Substitutions in a nanobody designed against V-type ATP synthase subunit F

The target is V-type ATP synthase subunit F from a Thermoprotei archaeon.

Target sequence: MLVDMLASLAGKFKNKLYSIMAGGILKVVFIGDKDTVTAFRLIGIEGIVVNSPSEMESRLSEVIRERKDVGLILLSDYYATDLMERINELRLKFAIPAITIVPSRRSRGEFKVDYKEVIKSALGLKV

Starting nanobody, numbered sequentially along the chain: QVQLQESGGGLVQAGGSLRLSCAASGSTSRIALMGWYRQAPGKEREFVATILSNGVIVYADSVKGRFTISRDNAKNTVYLQMNSLKPEDTAVYYCAVAKMRTFGLLDKDEYWGQGTQVTVSS

Backbone model:
């Protein structure tokens, strides 16, 4: 399910937005739980640790307002499911940055998530 | 669903200037980028310039310093000011728009104008 959503995003980014992101002009930022932030930081993705849905909303709004160098925000599903109405409001208001919800290391123990592949798919990069 | 109307092309002497305009109409919400591509006869379409909805601007190296892209958000119109024109700038110039869809519908819609001819004579 998440892989399917990321594959759809990768298709969108293969056009001009993909080349802008791949060229380093726009960055990816992850907002979520510490364990998942640690995973993203190991692959060179900026991470913002939050400990509650309200903190996630605050930091999400801050990044959108203050960071023009961010083209894609990734949100940990651990907190994001409590914010869906707000996330949808932001998606309607801002075409950039794109906002994508990704599985966290905390939310499910049923399958392994390859976060490097998640990012590559979200950016439209081929392996 | 997005209609693009280009204008401003024409014939100009080398060293001259021209200003292209592209107005977007129809379903213009969530436009993520607007920009310009060009195609000379027998060549592939190449990127010229784009402006993103967050204000970020990107130029092709071949036009940097000579061309300026700008956008009027209220009119959903993008402009390309072309200065110091050279014969190698001769091409059909296409306006392009890309939108982002909401709610996990991540398909990227792309829209193109029919093109406007720019001819730079020596």
């Amino acid at each position: 399910m998440l892989v399917d959503m990321l594959a759809s995003l990768a298709g969108k980014f293969k056009n001009k937005l993909y080349s802008i992101m791949a060229g380093g002009i726009l960055k990816v930022v992850f907002i979520g739980d510490k364990d998942t932030v640690t995973a993203f930081r190991l692959i060179g993705i900026e991470g913002i640790v939050v400990n509650s849905p309200s903190e996630m909303e605050s930091r999400l709004s801050e990044v959108i307002r203050e960071r023009k160098d961010v083209g894609l925000i990734l949100l940990s599903d651990y907190y994001a499911t409590d914010l869906m109405e707000r996330i949808n409001e932001l998606r309607l208001k801002f075409a950039i940055p794109a906002i994508t919800i990704v599985p966290s290391r905390r939310s499910r123990g049923e399958f392994k998530v390859d976060y490097k592949e998640v990012i590559k798919s979200a950016l439209g990069l081929k392996v | 669903q997005v209609q693009l109307q280009e204008s401003g092309g024409g014939l100009v002497q080398a060293g001259g200037s021209l200003r292209l305009s592209c107005a977007a109409s129809g379903s213009t919400s969530r436009i993520a980028l607007m920009g310009w591509y060009r195609q000379a006869p027998g060549k592939e379409r190449e990127f010229v310039a784009t402006i993103l909805s967050n204000g970020v601007i990107v130029y092709a190296d071949s036009v940097k310093g000579r061309f300026t892209i700008s956008r009027d958000n209220a009119k959903n119109t993008v402009y390309l000011q072309m200065n110091s024109l050279k014969p190698e700038d001769t091409a059909v110039y296409y306006c392009a728009v890309a939108k982002m869809r909401t709610f996990g519908l991540l398909d990227k819609d792309e829209y193109w104008g029919q093109g406007t001819q720019v001819t730079v004579s020596s």

All structures and effects described here come from computation, and none has been measured by experiment.

1. Suppose we introduce Lys108→Val in the nanobody's CDR3. What happens to binding? Result: Predicted binding increases greatly. Lys108 has no stable contact with the target, and valine only grazes target Asn15 and Leu17. The nanobody shifts its pose, however, and its Leu106 gains contact with target Leu123. The benefit may come from removing a long, positively charged side chain near target Lys12 and Lys16, more than from anything valine adds. This becomes the working design.

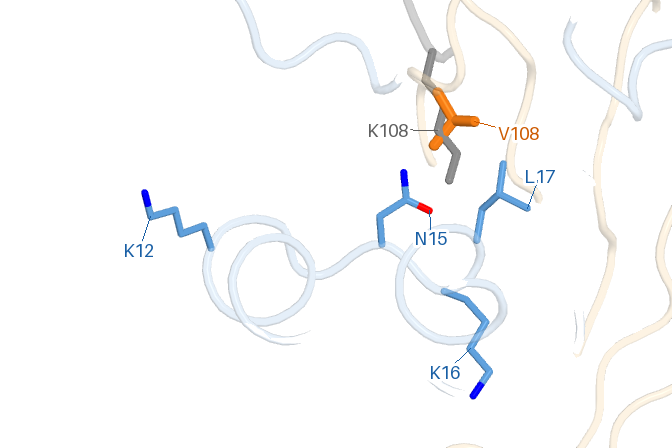
Lys108→Val near target Lys12, Asn15, Lys16 and Leu17, with the old side chain in gray, the new one in orange and target residues in blue. Dashes in these pictures mark polar contacts in a single prediction; some don't hold up in repeat predictions, and the text doesn't count them.

2. If we introduce Val58→Glu in CDR2, should we expect the binder to improve? Result: No, expect no meaningful change. Valine rests against target Ile25, whereas glutamate forms a salt bridge with target Lys16. Elsewhere, nanobody Ser53 and Leu105 gain contacts with target Ile96, and Leu105 forms a backbone hydrogen bond with target Leu123. The new interactions may only repay the lost hydrophobic contact and the cost of drawing a charge out of water. The working design keeps Val58.

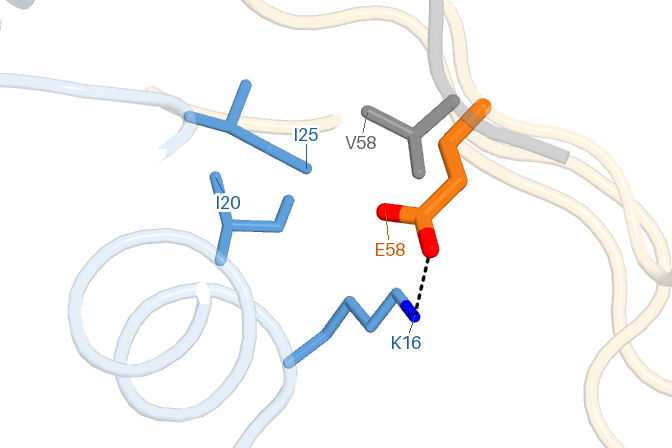
Val58→Glu with target Lys16, Ile20 and Ile25.

3. Good or bad for binding: Ala32→Asp in CDR1? Result: Very bad, by prediction. Alanine's methyl group sits against target Ile96. With aspartate, the complex has no reliable predicted pose, so there are no new contacts to interpret. A larger, charged side chain is probably hard to fit against this nonpolar residue. Ala32 stays.

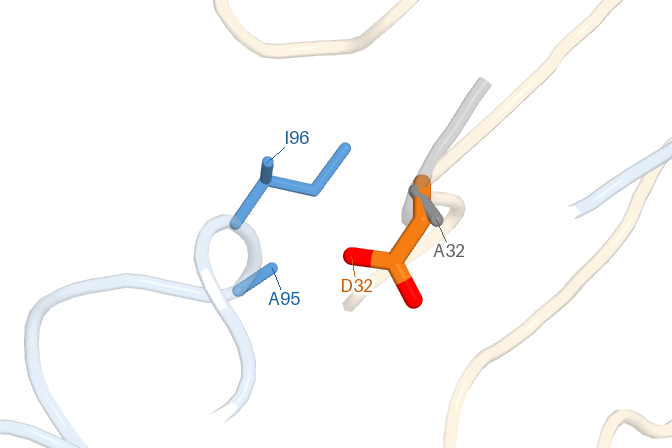
Ala32→Asp with target Ala95 and Ile96.

4. Is the effect of Arg30→Thr in CDR1 on affinity positive, negative, or null? Result: Negative, as modelled. In the working design, arginine brushes target Arg91 and Ala95, while the shorter threonine brushes only Ala95. Nanobody Val58 loses target Ile25, although Ser53 and Leu105 gain contacts with target Ile96, and Leu106 with target Leu125. These mixed changes do not clearly explain the decline. Arg30 is retained.

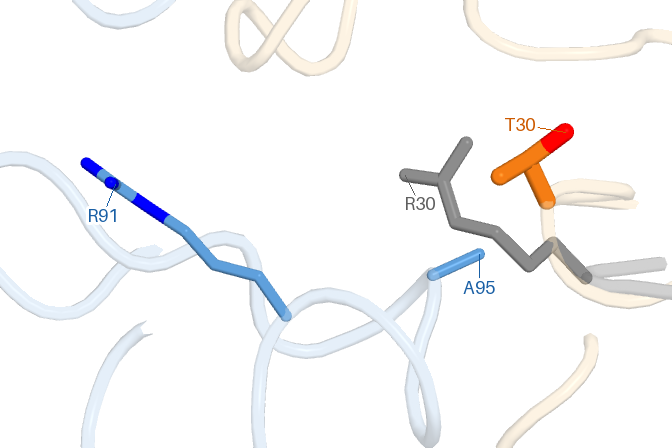
Arg30→Thr with target Arg91 and Ala95.

5. What happens to binding if we introduce Ala32→Tyr in CDR1? Result: Predicted binding decreases sharply. Tyrosine keeps alanine's contact with target Ile96, reaches target Leu17 and Ala95, and hydrogen-bonds to the backbone of target Gly71. Meanwhile, the neighbouring nanobody Leu33 loses its hold on Leu17. The ring probably crowds a space suited to a small residue, at a cost that its added contacts cannot cover. The working design keeps alanine.

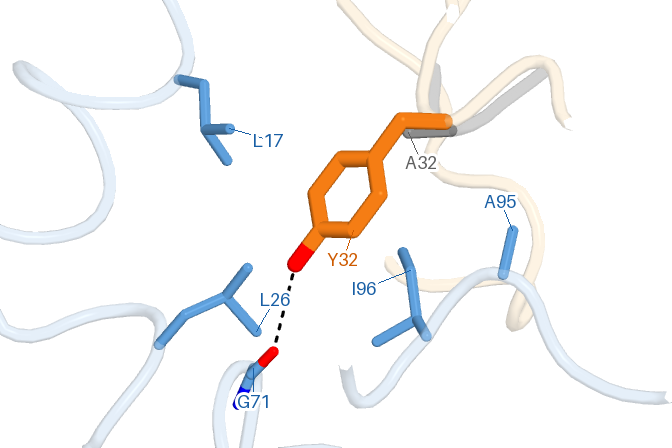
Ala32→Tyr with target Leu17, Leu26, Gly71, Ala95 and Ile96.

6. Should we expect Ile31→Phe in CDR1 to improve the binder? Result: No, expect essentially the same binding. Both side chains make only glancing contact with target Ala95, so the ring seems to find no additional surface to cover. Nanobody Ser53 gains a hydrogen bond to the backbone of target Ile96, while Val58 loses target Ile25. The substitution is not carried forward.

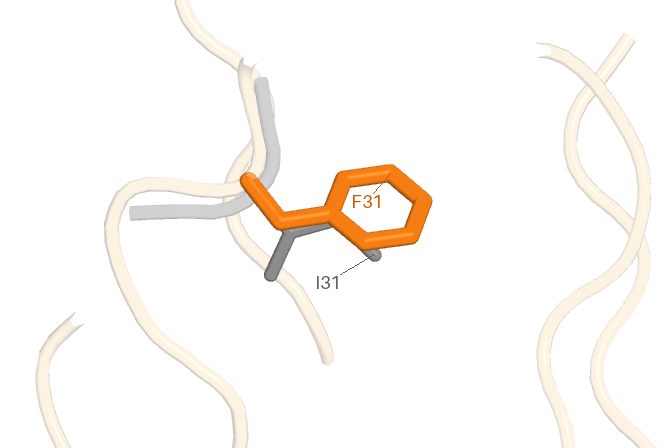
Ile31→Phe, with no target residue close enough to be drawn.

7. Good or bad for binding: Gly104→Arg in CDR3? Result: Good, according to the prediction. Glycine hydrogen-bonds through its backbone to target Thr100. Arginine instead lies against target Ala122 and Gly124, near the end of the target chain. Nanobody Leu106 also gains target Leu125, and Ser53 bonds to the backbone of target Ile96, though Val58 loses target Ile25. No salt bridge appears, so the likely advantage is having a side chain that can cover this terminal stretch. Arg104 joins Val108 in the working design.

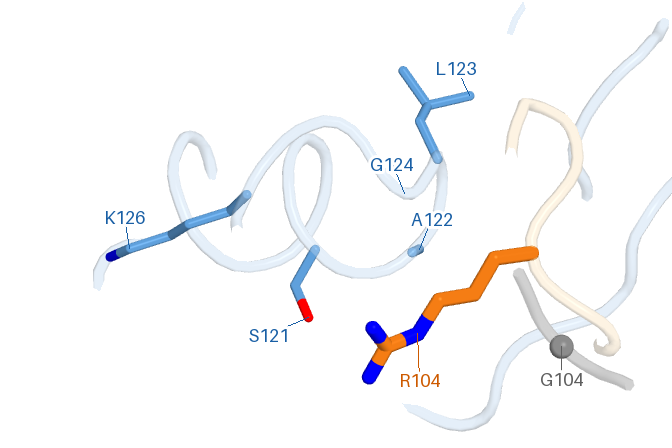
Gly104→Arg, with the old binder laid onto the new pose, beside target Ser121, Ala122, Leu123, Gly124 and Lys126.

8. Is the effect of Leu106→Gln in CDR3 positive, negative, or null? Result: The predicted effect on affinity is negative. Leucine nestles among target Leu17, Tyr18, Leu123 and Leu125, and its backbone pairs with that of Leu123. Glutamine gives these up for a contact with target Gly124 and a hydrogen bond from its own backbone to Tyr18. Nanobody Arg104 loses target Ala122 and Gly124, and Ser53 loses its hydrogen bond, although Val58 picks up target Ile25 and Leu105 picks up Tyr18. A polar amide appears to be a poor filling for this hydrophobic cluster. Leucine remains in the working design.

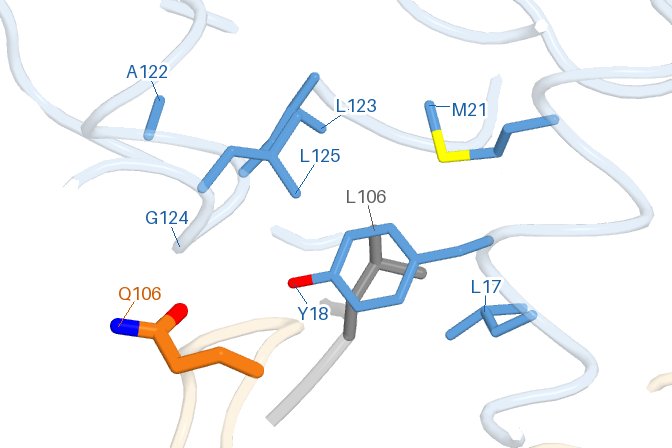
Leu106→Gln with target Leu17, Tyr18, Met21, Ala122, Leu123, Gly124 and Leu125.

9. Suppose we introduce Phe103→Ser in CDR3. What happens to binding? Result: Predicted binding stays put. Phenylalanine leans against target Arg91, and the much smaller serine does too. This suggests that the aromatic ring contributes little here. With nothing gained, the working design keeps Phe103.

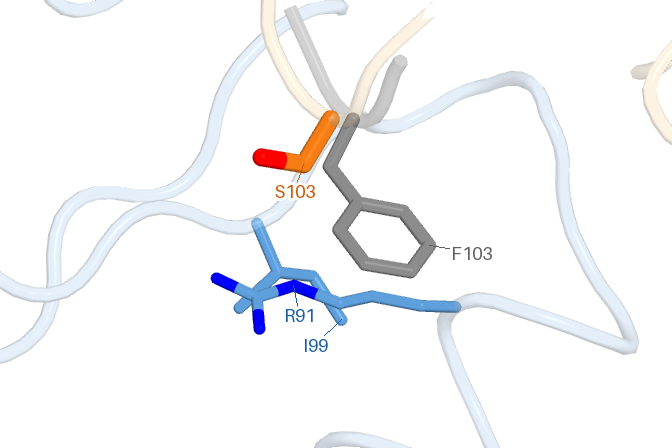
Phe103→Ser with target Arg91 and Ile99.

10. If we introduce Leu105→Trp in CDR3, should we expect an improvement? Result: No, expect a decline. Leucine fits among target Leu17, Met21, Gly71, Ile96, Ala98 and Leu123. Tryptophan keeps most of these, trades Ala98 for Leu26, and forms a backbone hydrogen bond with target Ala122. Nanobody Leu33, Tyr37 and Ala96 gain target Phe13, while Val56 loses target Lys68. Leucine may already fill this hydrophobic pocket, so that the bulky indole fits only by disturbing its surroundings. Leu105 stays.

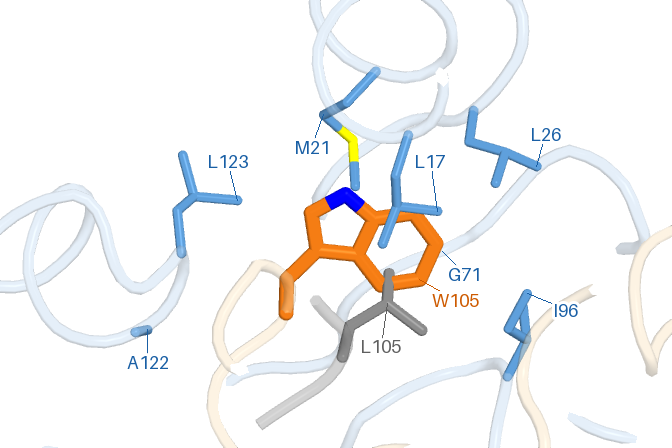
Leu105→Trp with target Leu17, Met21, Leu26, Gly71, Ile96, Ala122 and Leu123.

11. Good or bad for binding: Val56→Asp in CDR2? Result: Predicted to be very bad. Valine rests against target Lys68. Aspartate forms no salt bridge with that lysine and only skims it and target Leu26. Nanobody Leu105 loses target Gly71, while Leu33, Tyr37 and Ala96 gain target Phe13. Valine probably uses the lysine's hydrocarbon stem, and a carboxylate may be unwelcome so near Leu26 and the target's own Asp69. Val56 is kept.

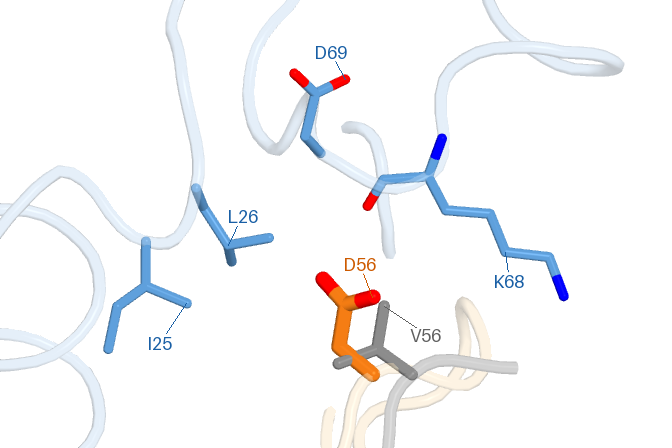
Val56→Asp with target Ile25, Leu26, Lys68 and Asp69.

12. Is the effect of Val108→Ser in CDR3 on affinity positive, negative, or null? Result: Null, as modelled. Serine, like valine, only grazes target Asn15 and Leu17. Nanobody Ala32 gains contact with Leu17 as Leu105 loses it. Since a small polar residue serves about as well as a small nonpolar one, the gain in design 1 probably came from removing lysine. The working design keeps Val108.

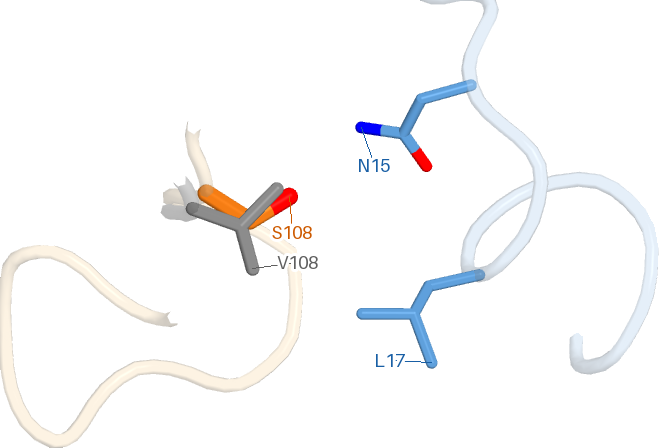
Val108→Ser with target Asn15 and Leu17.

13. What happens to binding if we introduce Asn54→Trp in CDR2? Result: Predicted binding falls steeply. Asparagine hydrogen-bonds to the backbone of target Lys68 and touches target Ile96. Tryptophan preserves both interactions and also presses against target Leu26 and Lys68. Its neighbours suffer, though: nanobody Leu52 loses target Ile20, and Ser53 loses its hydrogen bond to the Ile96 backbone. The large ring probably keeps the rest of the loop from seating closely. Asn54 is retained.

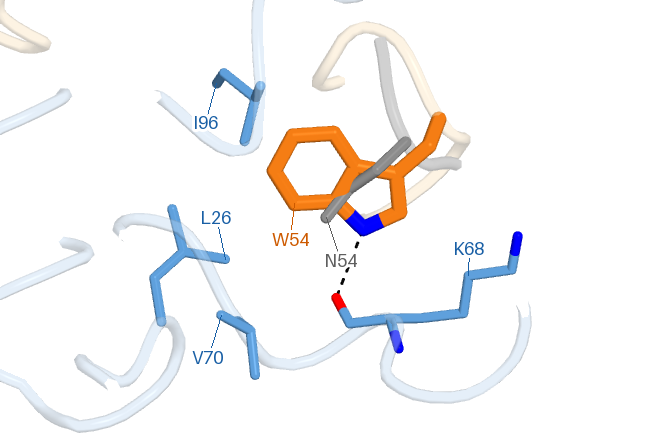
Asn54→Trp with target Leu26, Lys68, Val70 and Ile96.

14. Should we expect Leu106→Phe in CDR3 to improve the binder? Result: Yes, improvement is expected. Phenylalanine keeps leucine's contacts with target Leu17, Tyr18, Leu123 and Leu125, along with the backbone pairing to Leu123. It also reaches target Met21, and its backbone hydrogen-bonds to target Asn15. Nanobody Val58 regains target Ile25, while Leu105 loses Leu17. Together with the glutamine result, this suggests a site that favors nonpolar side chains and has room for a ring. Phe106 joins Arg104 and Val108 in the working design.

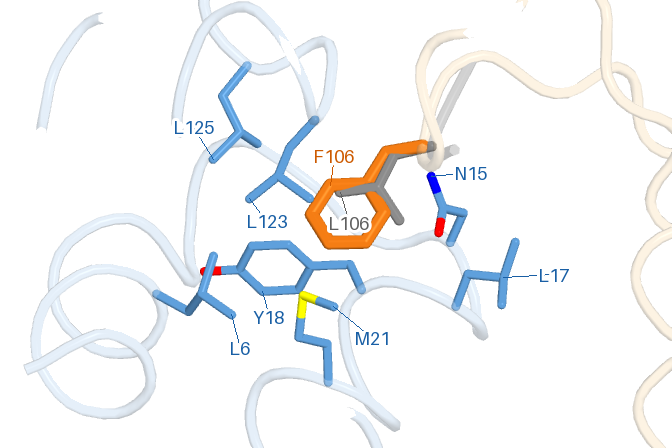
Leu106→Phe with target Leu6, Asn15, Leu17, Tyr18, Met21, Leu123 and Leu125.

15. Good or bad for binding: Arg104→His in CDR3? Result: Neither, by prediction. Arginine lies against target Ala122 and Gly124. Histidine keeps the Gly124 contact and hydrogen-bonds to the backbone of target Ser121 and Ala122. Arginine's length and full positive charge therefore seem dispensable, since another polar side chain can engage the same stretch. Arg104 remains in place.

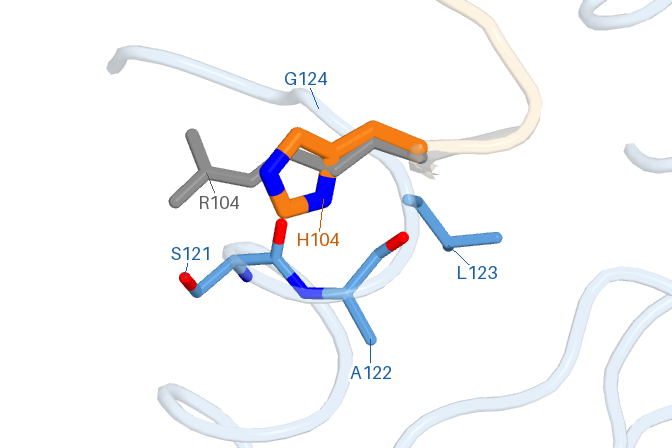
Arg104→His with target Ser121, Ala122, Leu123 and Gly124.

16. Is the effect of Leu52→Pro in CDR2 positive, negative, or null? Result: The computed effect on affinity is strongly negative. Leucine sits in a hydrophobic patch formed by target Leu17, Ile20, Leu26 and Ile96. With proline, the pose shifts and this position touches only target Met21. Nanobody Leu33 moves from target Lys16 to Tyr18 and Met21, framework Phe47 loses Lys16, and Asn54 loses its hydrogen bond to the backbone of target Lys68. Nanobody Tyr37 gains a bond to the Lys16 backbone. Proline probably lacks the reach to fill the patch, and its rigid ring may also distort the loop. Leu52 stays.

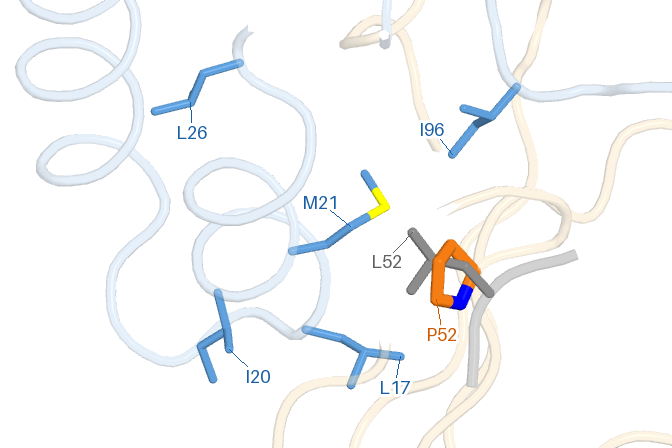
Leu52→Pro with target Leu17, Ile20, Met21, Leu26 and Ile96.

17. Suppose we introduce Ala32→Val in CDR1. What happens to binding? Result: Predicted binding decreases. Valine keeps the contact with target Ile96 and adds target Ala95. However, nanobody Leu33 loses target Lys16, Val58 loses target Ile25, and Leu105 loses target Ala98, while Leu33, Tyr37 and Ala96 gain target Phe13. Valine costs less than aspartate or tyrosine did, but even modest nonpolar bulk seems to unsettle the fit. The working design keeps Ala32.

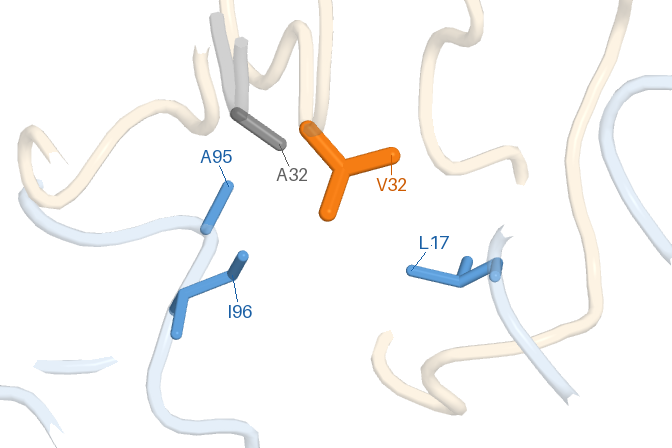
Ala32→Val with target Leu17, Ala95 and Ile96.

18. If we introduce Ile31→Phe in CDR1 now that Arg104 and Phe106 are present, should we expect an improvement? Result: No, expect a decline. Either side chain still only brushes target Ala95. As in design 6, nanobody Val58 loses target Ile25, but this time Ser53 gains no hydrogen bond. The contacts do not fully explain the difference, although the comparison shows that a substitution's predicted effect can depend on the rest of the sequence. Ile31 is kept.

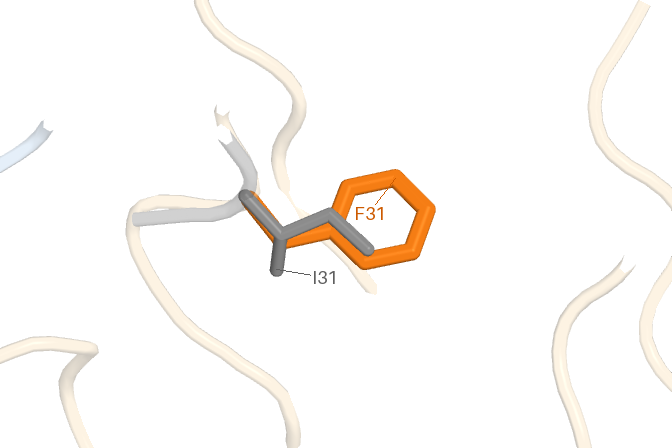
Ile31→Phe, shown without target residues because none is close enough.

The best design overall is design 14, carrying Gly104→Arg/Leu106→Phe/Lys108→Val. It is predicted to bind far better than the starting nanobody, and its interface is modelled with confidence.

Final sequence: QVQLQESGGGLVQAGGSLRLSCAASGSTSRIALMGWYRQAPGKEREFVATILSNGVIVYADSVKGRFTISRDNAKNTVYLQMNSLKPEDTAVYYCAVAKMRTFRLFDVDEYWGQGTQVTVSS

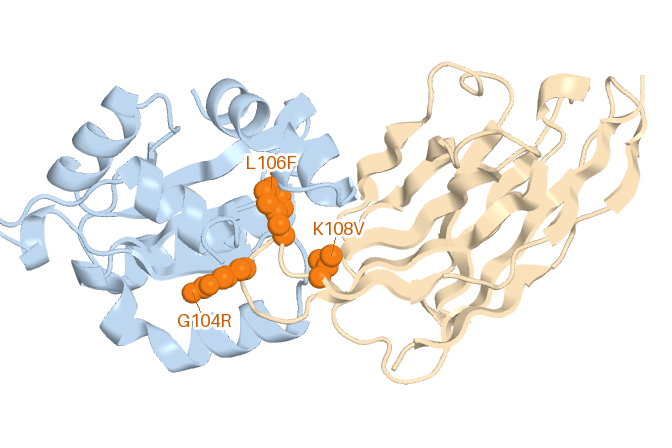
The whole final complex, with the target in pale blue, the nanobody in pale orange and the side chains that differ from the start as orange spheres.

What does this target want from a binder? The predictions favor well-fitted hydrophobic side chains in CDR2 and CDR3, supported by hydrogen bonds to the target's backbone. In CDR3, they favor phenylalanine at nanobody position 106, among target Leu17, Tyr18, Met21, Leu123 and Leu125, and leucine at 105, against target Met21, Ala98 and Leu123. Position 104 does well with arginine or histidine along the target's terminal stretch. Position 108 favors a small uncharged residue such as valine or serine.

In CDR2, the predictions favor nanobody Leu52 on target Leu17, Ile20, Leu26 and Ile96, the compact Asn54 bonded to the backbone of target Lys68, and Val56 against that same lysine. In CDR1, alanine at 32 beside target Ile96 outperforms every replacement tried, and Arg30 and Ile31 are worth keeping despite their light contacts. Nanobody positions 58 and 103 are more forgiving, accepting glutamate and serine respectively.

On the nanobody, the predictions argue against lysine at 108, glutamine at 106, aspartate at 56, proline at 52, tryptophan at 54 or 105, and anything larger than alanine at 32. Of the larger side chains tried, they favor those that cover more of the target without dislodging their neighbours from its hydrophobic surface.